# Designing an antibody Fv against CorA

The target is the magnesium and cobalt transport protein CorA from an unclassified Paenibacillus, possibly a single domain of it.

Target sequence: MSELSPKERLYWLMELLIRKEIETSKFCDEFYQTYEHDLNEDLSDIEKTLFMEISHKGSRFSEFHEDHLQYPGVYVTDLDIRSLVLDSWTKLKGR

Starting Fv, numbered sequentially along each chain: VH: EVQLVESGGGLIQPGGSLRLSCAASGLTLSNNGMSWVRQAPGKGLEWVSVLKSSGYTYYAGSVKGRFTISRDNSKNTLYLQMNSLRAEDTAVYYCARTRRFGFFDVWGQGTTVTVSS VL: DIQMTQSPSSLSASVGDRVTITCRASQSISDFLNWYQQKPGKAPKLLIYAASKLQSGVPSRFSGSGSGTDFTLTISSLQPEDFATYYCQQSYSGSGLTFGPGTKVDIK

Modelled complex:
Amino acid sequence: MSELSPKERLYWLMELLIRKEIETSKFCDEFYQTYEHDLNEDLSDIEKTLFMEISHKGSRFSEFHEDHLQYPGVYVTDLDIRSLVLDSWTKLKGR
Amino acid sequence: EVQLVESGGGLIQPGGSLRLSCAASGLTLSNNGMSWVRQAPGKGLEWVSVLKSSGYTYYAGSVKGRFTISRDNSKNTLYLQMNSLRAEDTAVYYCARTRRFGFFDVWGQGTTVTVSS
Amino acid sequence: DIQMTQSPSSLSASVGDRVTITCRASQSISDFLNWYQQKPGKAPKLLIYAASKLQSGVPSRFSGSGSGTDFTLTISSLQPEDFATYYCQQSYSGSGLTFGPGTKVDIK
């Protein structure tokens, strides 16, 4: 049974992605659901900025090569998402 | 080569129930977001529901609690279960592939639902 | 919920005219704005995605611009086959993919 609050779940999802324990497409969908629909508590200014950026960039992610070919300039790569999440994690943990 | 074919429309009384189907070929439903979009006679397009490839579902406020989107992966078919139908649900119902950016790049031909006494 | 409006609701134009249709969102939606064409009795067809990107197979006379709240679809030289209704659609909210009310374009 998960006892994580929505905010704790956002951090947990980021950690799973960094540890490569969740696929990027699933991370993007789970993060979106948690951030946009489940969240029911106040965020700090930096949390608002970084979580919003992750949620929005995740909306541009596709794991399918044909999407990147058919829709150039729309989608971001796995590396783009992982880089954003790692950079955000560092900022959020006071580095 | 991607085709979406809706079926199951018809005439139904208010309060009734109806299930729409959308048979897909040339794409795998479990790998794609799918939506229902409707258009009342002489009116504009109205998004109804999306089923994301992850399994998350979202609904327009006008249908939430009455309509259920689902899929059967073995039949590669999307469904819309419509309960407690009202006259304002009268429309042509389209199924459409929903890319992760949220645009609809493939559409079916539509199936007509008429709710009247 | 993000409200979408379009202007004008209808217009008439001659072949060769430049036609401009505007779409406005009730809040900033970045470039998450898509345009569709619908001819009578037919399903809609994607024209423009991500505000300004042309879908494959769509003639280059169609273009899109804008970001934030204000967006424009332009047909640089109207053709007889372009009479249709045009819809904008926001995809900023992936859980509420709302359309504008449409703009009907009639050929004189």

All structures and outcomes here come from computation, not from experiment.

## Step 1

Heavy F101, in CDR-H3, rests against target R60, V74 and Y75. What does F101→K do to predicted binding?

Prediction: It impairs binding severely, so the starting design remains the baseline. The model cannot place this variant with confidence. Lysine probably suits neither the greasy V74 nor the positive R60.

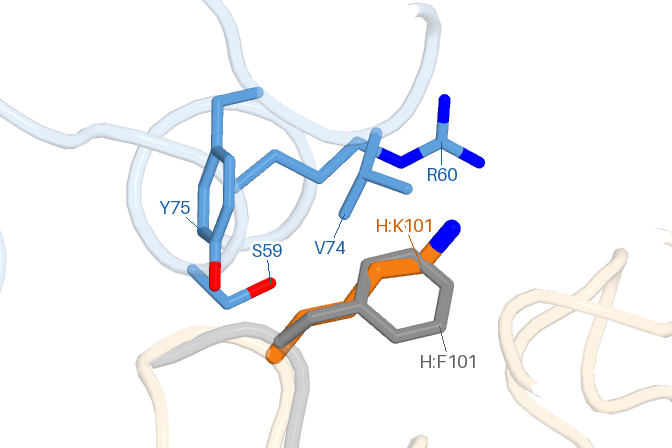
Heavy F101→K near target R60, V74 and Y75, with the old side chain gray, the new one orange and the target blue. The close-ups each come from a single predicted structure, whose polar contacts are dashed; the discussion ignores those that don't recur across predictions.

## Step 2

Light S95, in CDR-L3, hydrogen-bonds to target Y32 and H37. Say we engineer S95→H: gain, loss or no real change?

Prediction: Loss, and serine stays. The binding arrangement again becomes uncertain; perhaps a ring is too bulky here.

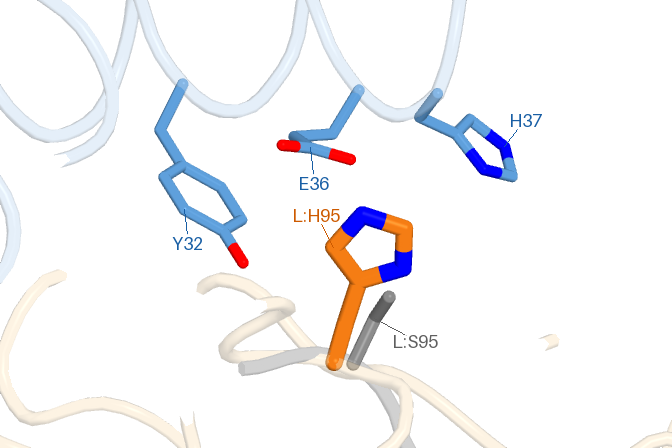
Light S95→H near target Y32 and H37.

## Step 3

Heavy Y56, in CDR-H2, covers target D29, E30 and Q33, hydrogen-bonding to E30. Heavy D105, in CDR-H3, hydrogen-bonds to target Y71. After Y56→D and D105→T, how well should the Fv bind?

Prediction: Probably less well, so both are dropped. Each new residue only grazes the target, and both hydrogen bonds vanish. Aspartate may also be unwelcome beside an acidic patch, but the swaps' effects cannot be separated.

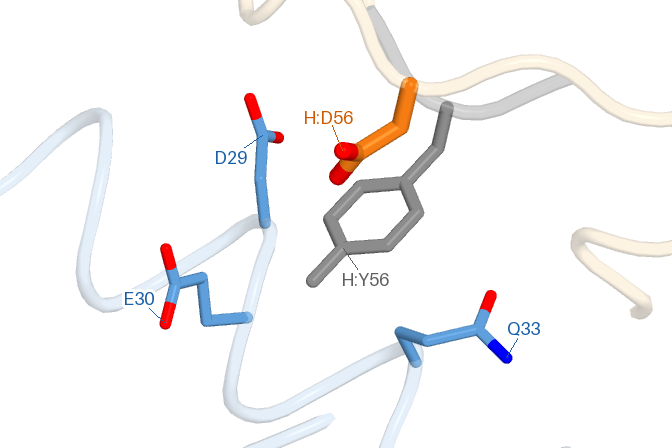
Heavy Y56→D near target D29, E30 and Q33.

## Step 4

Heavy S53, in CDR-H2, just brushes target D29. True or false: S53→R boosts predicted affinity.

Prediction: False; affinity stays level, and serine remains. Arginine forms a salt bridge with target E63 and meets F64, but heavy Y56, light K53 and light Q55 each lose some contact, possibly cancelling the benefit.

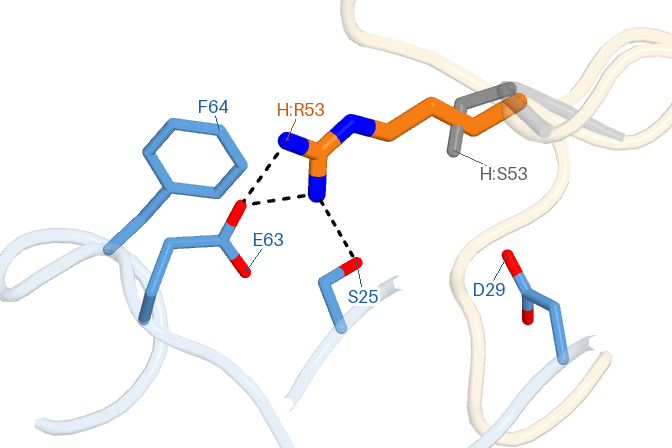
Heavy S53→R near target D29, E63 and F64.

## Step 5

Heavy R100, in CDR-H3, salt-bridges to target D29 and hydrogen-bonds to the F61 backbone. Light Y92, in CDR-L3, hydrogen-bonds to target H56. What do R100→Y and Y92→H do together?

Prediction: They leave binding essentially unchanged, and neither is kept. Histidine preserves the bond to H56, while tyrosine lies along target F61, S62 and F64, perhaps compensating for the lost polar links.

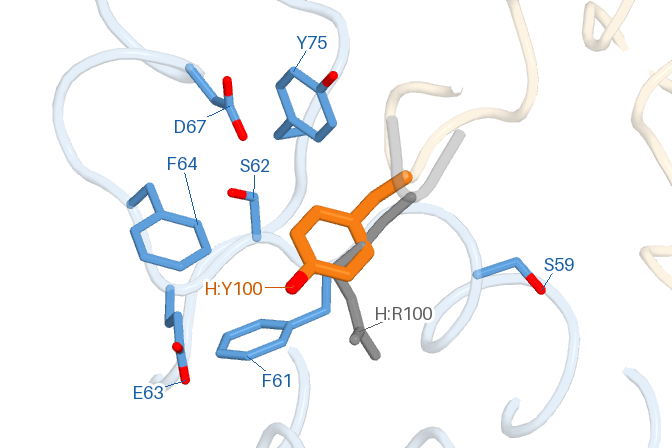
Heavy R100→Y near target F61, S62 and F64.

## Step 6

Return to heavy F101, against target R60, V74 and Y75. Suppose we make F101→P: gain, loss or no real change?

Prediction: Gain, and this becomes the baseline. Proline nestles against target S59 and R60, and the backbone of heavy R100 now hydrogen-bonds to target Y75. Proline's rigidity may hold the loop in a favorable shape.

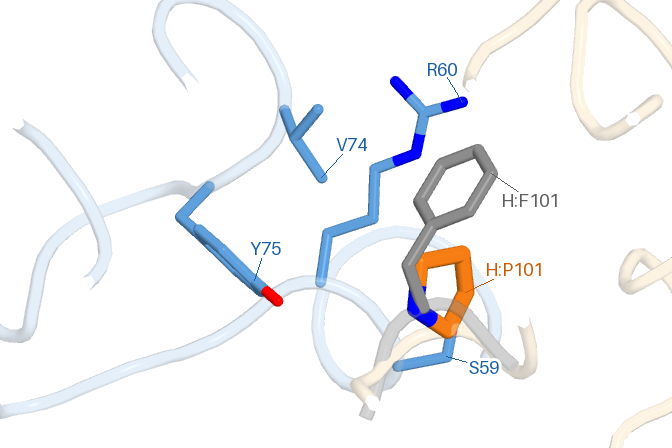
Heavy F101→P near target S59, R60, V74 and Y75.

## Step 7

Heavy P101 now touches target S59 and R60. After P101→E, how well should the Fv bind?

Prediction: Probably less well, so proline stays. Glutamate contacts target R60 and V74 without forming a salt bridge. The bond from heavy R100 to target Y75 disappears, suggesting that the loop shifts.

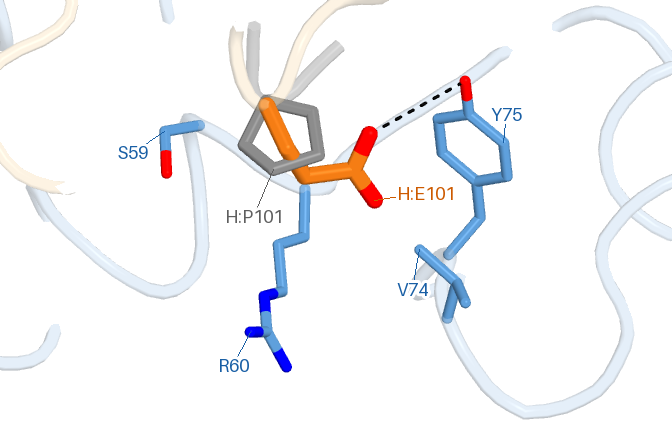
Heavy P101→E near target S59, R60, V74 and Y75.

## Step 8

Again heavy P101 starts against target S59 and R60. True or false: P101→R raises predicted affinity.

Prediction: False; affinity falls, and proline remains. The new backbone hydrogen-bonds to that of S59 and the side chain reaches target V74, but its positive charge approaches R60. Repulsion and lost rigidity may both contribute.

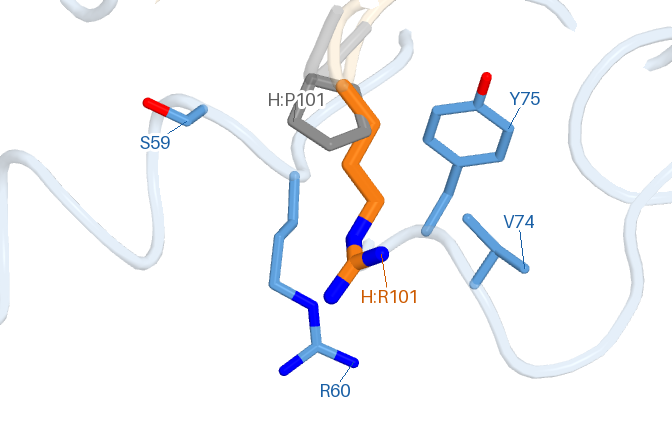
Heavy P101→R near target S59, R60 and V74.

## Step 9

Heavy R99, in CDR-H3, salt-bridges to target D67 and leans on Y71. What does R99→Y do to predicted binding?

Prediction: It makes little difference, and the baseline stands. Tyrosine hydrogen-bonds to target D67 and Q70 and still meets Y71, so the salt bridge appears replaceable.

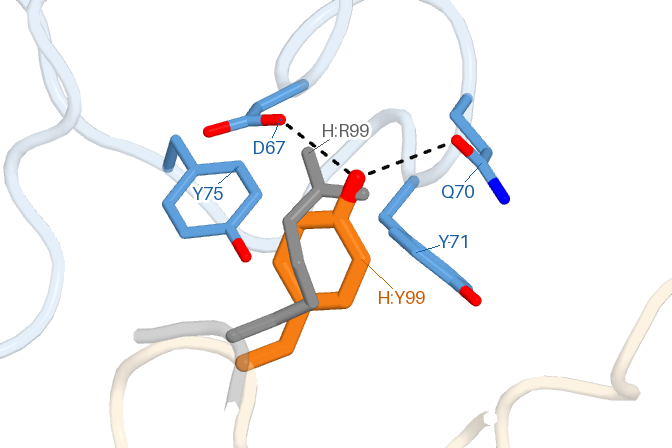
Heavy R99→Y near target D67, Q70 and Y71.

## Step 10

Heavy Y56 spans target D29, E30 and Q33, hydrogen-bonding to E30. Say we introduce Y56→S: gain, loss or no real change?

Prediction: Loss, so tyrosine stays. Serine scarcely reaches target K26 and D29. Together with step 3, this suggests that the position needs tyrosine's reach and broad surface.

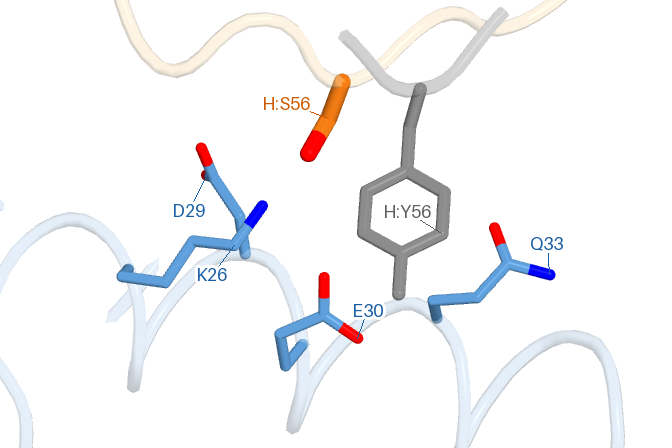
Heavy Y56→S near target K26, D29, E30 and Q33.

## Step 11

Heavy M34, in CDR-H1, has no lasting target contact; light F32, in CDR-L1, lies against target R60. After M34→I and F32→Y, how well should the Fv bind?

Prediction: Probably better, and both join the baseline. Tyrosine keeps the R60 contact and adds a hydrogen bond to the target H56 backbone, while isoleucine stays off the interface. The new bond is a plausible cause, though neither swap is tested alone.

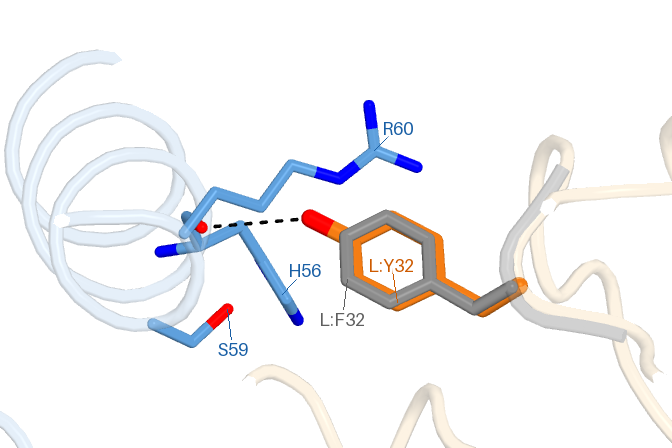
Light F32→Y near target H56 and R60.

## Step 12

Heavy Y58, in CDR-H2, hydrogen-bonds to target Q33 and touches H37. True or false: Y58→W boosts predicted affinity.

Prediction: False; affinity drops sharply, and tyrosine remains. Tryptophan only skims Q33, and light S95 loses its hydrogen bonds to target Y32. The larger ring seems to unsettle this whole corner.

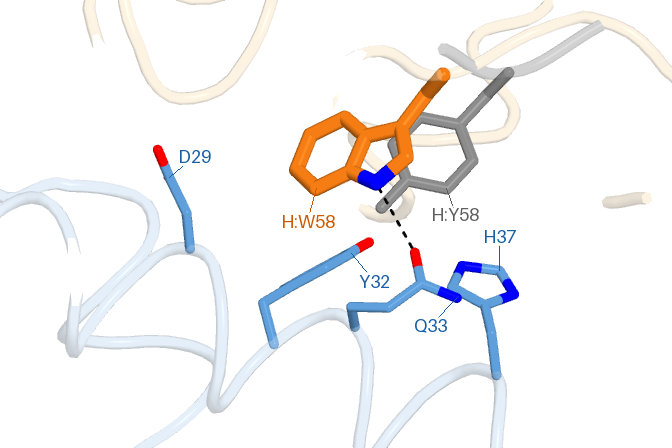
Heavy Y58→W near target Y32, Q33 and H37.

## Step 13

Heavy P101 meets target S59 and R60, while light Y49, in the framework, rests on target Y71 and V74. What do P101→D and Y49→R do together?

Prediction: They impair binding greatly, and both are discarded. Aspartate salt-bridges to R60, and arginine hydrogen-bonds to target Y71 and Y75. However, heavy N31 leaves target F64, and heavy R99 leaves target Q70 and Y71. The new bonds may come at the cost of overall fit, with neither swap isolated.

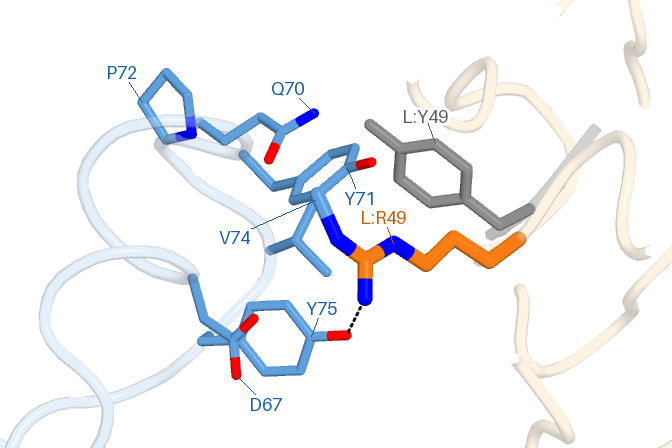
Light Y49→R near target Y71, V74 and Y75.

## Step 14

Heavy R99 salt-bridges to target D67, hydrogen-bonds to Q70 and touches Y71. Suppose we make R99→M: gain, loss or no real change?

Prediction: Gain, giving a new baseline. Methionine lies against D67 and Y71 with no polar bonds. A flexible, nonpolar chain may fill this space without the cost of pulling a polar group out of water.

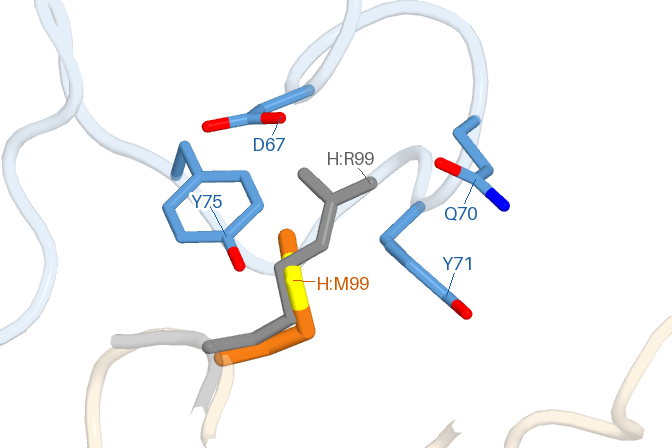
Heavy R99→M near target D67, Q70 and Y71.

## Step 15

Heavy N31, in CDR-H1, touches target F64. After N31→I, how well should the Fv bind?

Prediction: Probably about as well, so asparagine stays. Isoleucine also meets F64, while heavy M99 loses touch with target D67. A greasier side chain apparently adds little here.

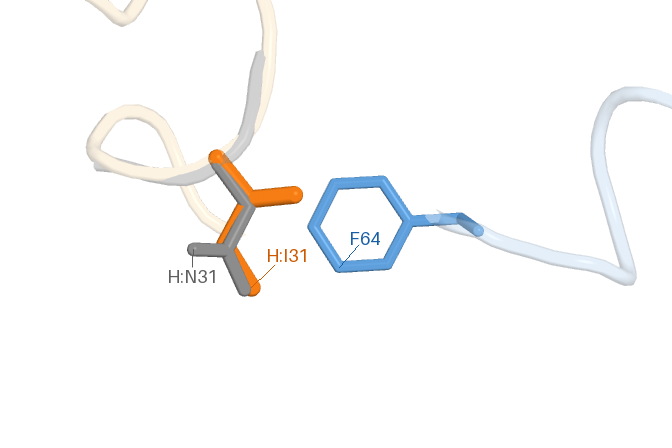
Heavy N31→I near target F64.

## Step 16

Heavy N31 meets target F64; light S30, in CDR-L1, has no stable target contact. True or false: N31→I with S30→D raises predicted affinity.

Prediction: False; affinity stays level, and neither is kept. Isoleucine retains the F64 contact, and aspartate finds no lasting partner, which probably explains the indifference.

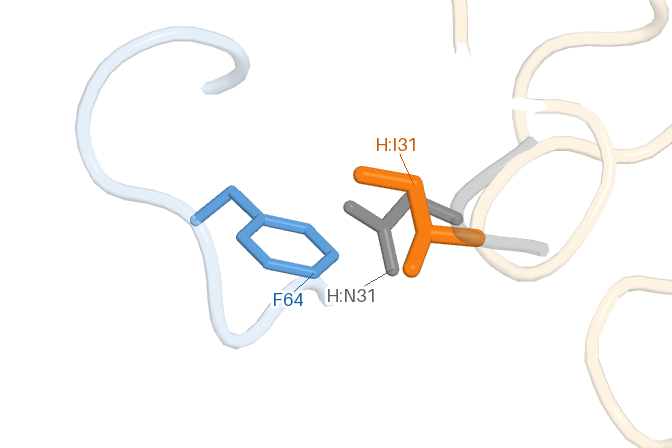
Heavy N31→I near target F64.

## Step 17

Heavy T28, in CDR-H1, makes no consistent target contact, while heavy N31 touches target F64. What do T28→S and N31→I do to predicted binding?

Prediction: They leave it much the same, and the baseline holds. Serine stays off the target and isoleucine meets F64, so the interface seems hardly altered.

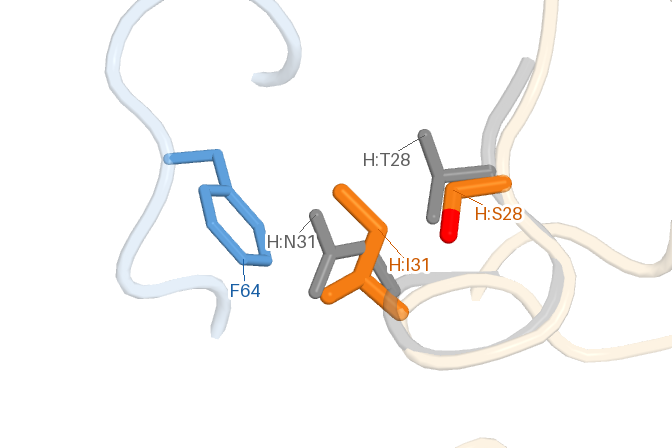
Heavy N31→I and T28→S, shown with target F64.

## Step 18

Light Y49 rests on target Y71 and V74. Say we engineer Y49→W: gain, loss or no real change?

Prediction: A large loss, so tyrosine stays. Tryptophan adds contact with target P72, but light K53 leaves target G73, and light S95 loses its hydrogen bonds to target Y32. The extra bulk may tilt the whole Fv.

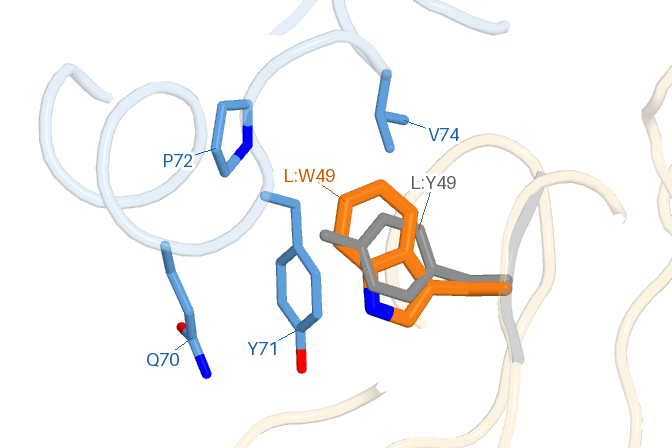
Light Y49→W near target Y71, P72 and V74.

## What this target wants

The best design comes from step 14 and carries heavy M34→I, R99→M and F101→P with light F32→Y. It is predicted to bind far better than the start, with a confidently modelled interface.

Final Fv: VH: EVQLVESGGGLIQPGGSLRLSCAASGLTLSNNGISWVRQAPGKGLEWVSVLKSSGYTYYAGSVKGRFTISRDNSKNTLYLQMNSLRAEDTAVYYCARTMRPGFFDVWGQGTTVTVSS VL: DIQMTQSPSSLSASVGDRVTITCRASQSISDYLNWYQQKPGKAPKLLIYAASKLQSGVPSRFSGSGSGTDFTLTISSLQPEDFATYYCQQSYSGSGLTFGPGTKVDIK

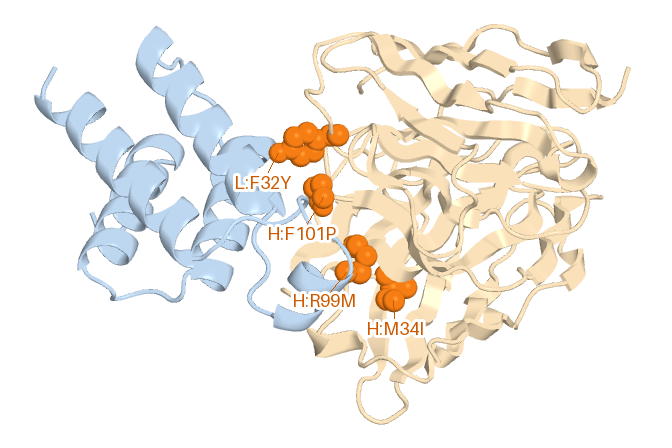
The final complex, with the target pale blue, the binder pale orange and the changed side chains as orange spheres.

In CDR-H3, the predictions favor compact, rigid proline at heavy 101, against target S59 and R60, and nonpolar methionine at heavy 99, beside target D67 and Y71. Heavy R100 keeps its salt bridge to target D29, while heavy F103, heavy D105 and light Q55 surround target Y71.

Around these, they favor tyrosines: heavy 56 and 58 over the helix bearing target E30, Q33 and H37, light 49 on target Y71 and V74, and light 32, adopted alongside heavy I34, at target H56 and R60. Light D31 pairs with target R60, and the small light S95 supplies hydrogen bonds to target Y32 and H37.

The predictions argue against charge of either sign at heavy 101, small residues at heavy 56, histidine at light 95, and tryptophan at heavy 58 or light 49. The swaps tried at heavy 28, 31 and 53 and light 30 offer little. An added contact, even a salt bridge, seems worthwhile only when the rest of the interface stays seated.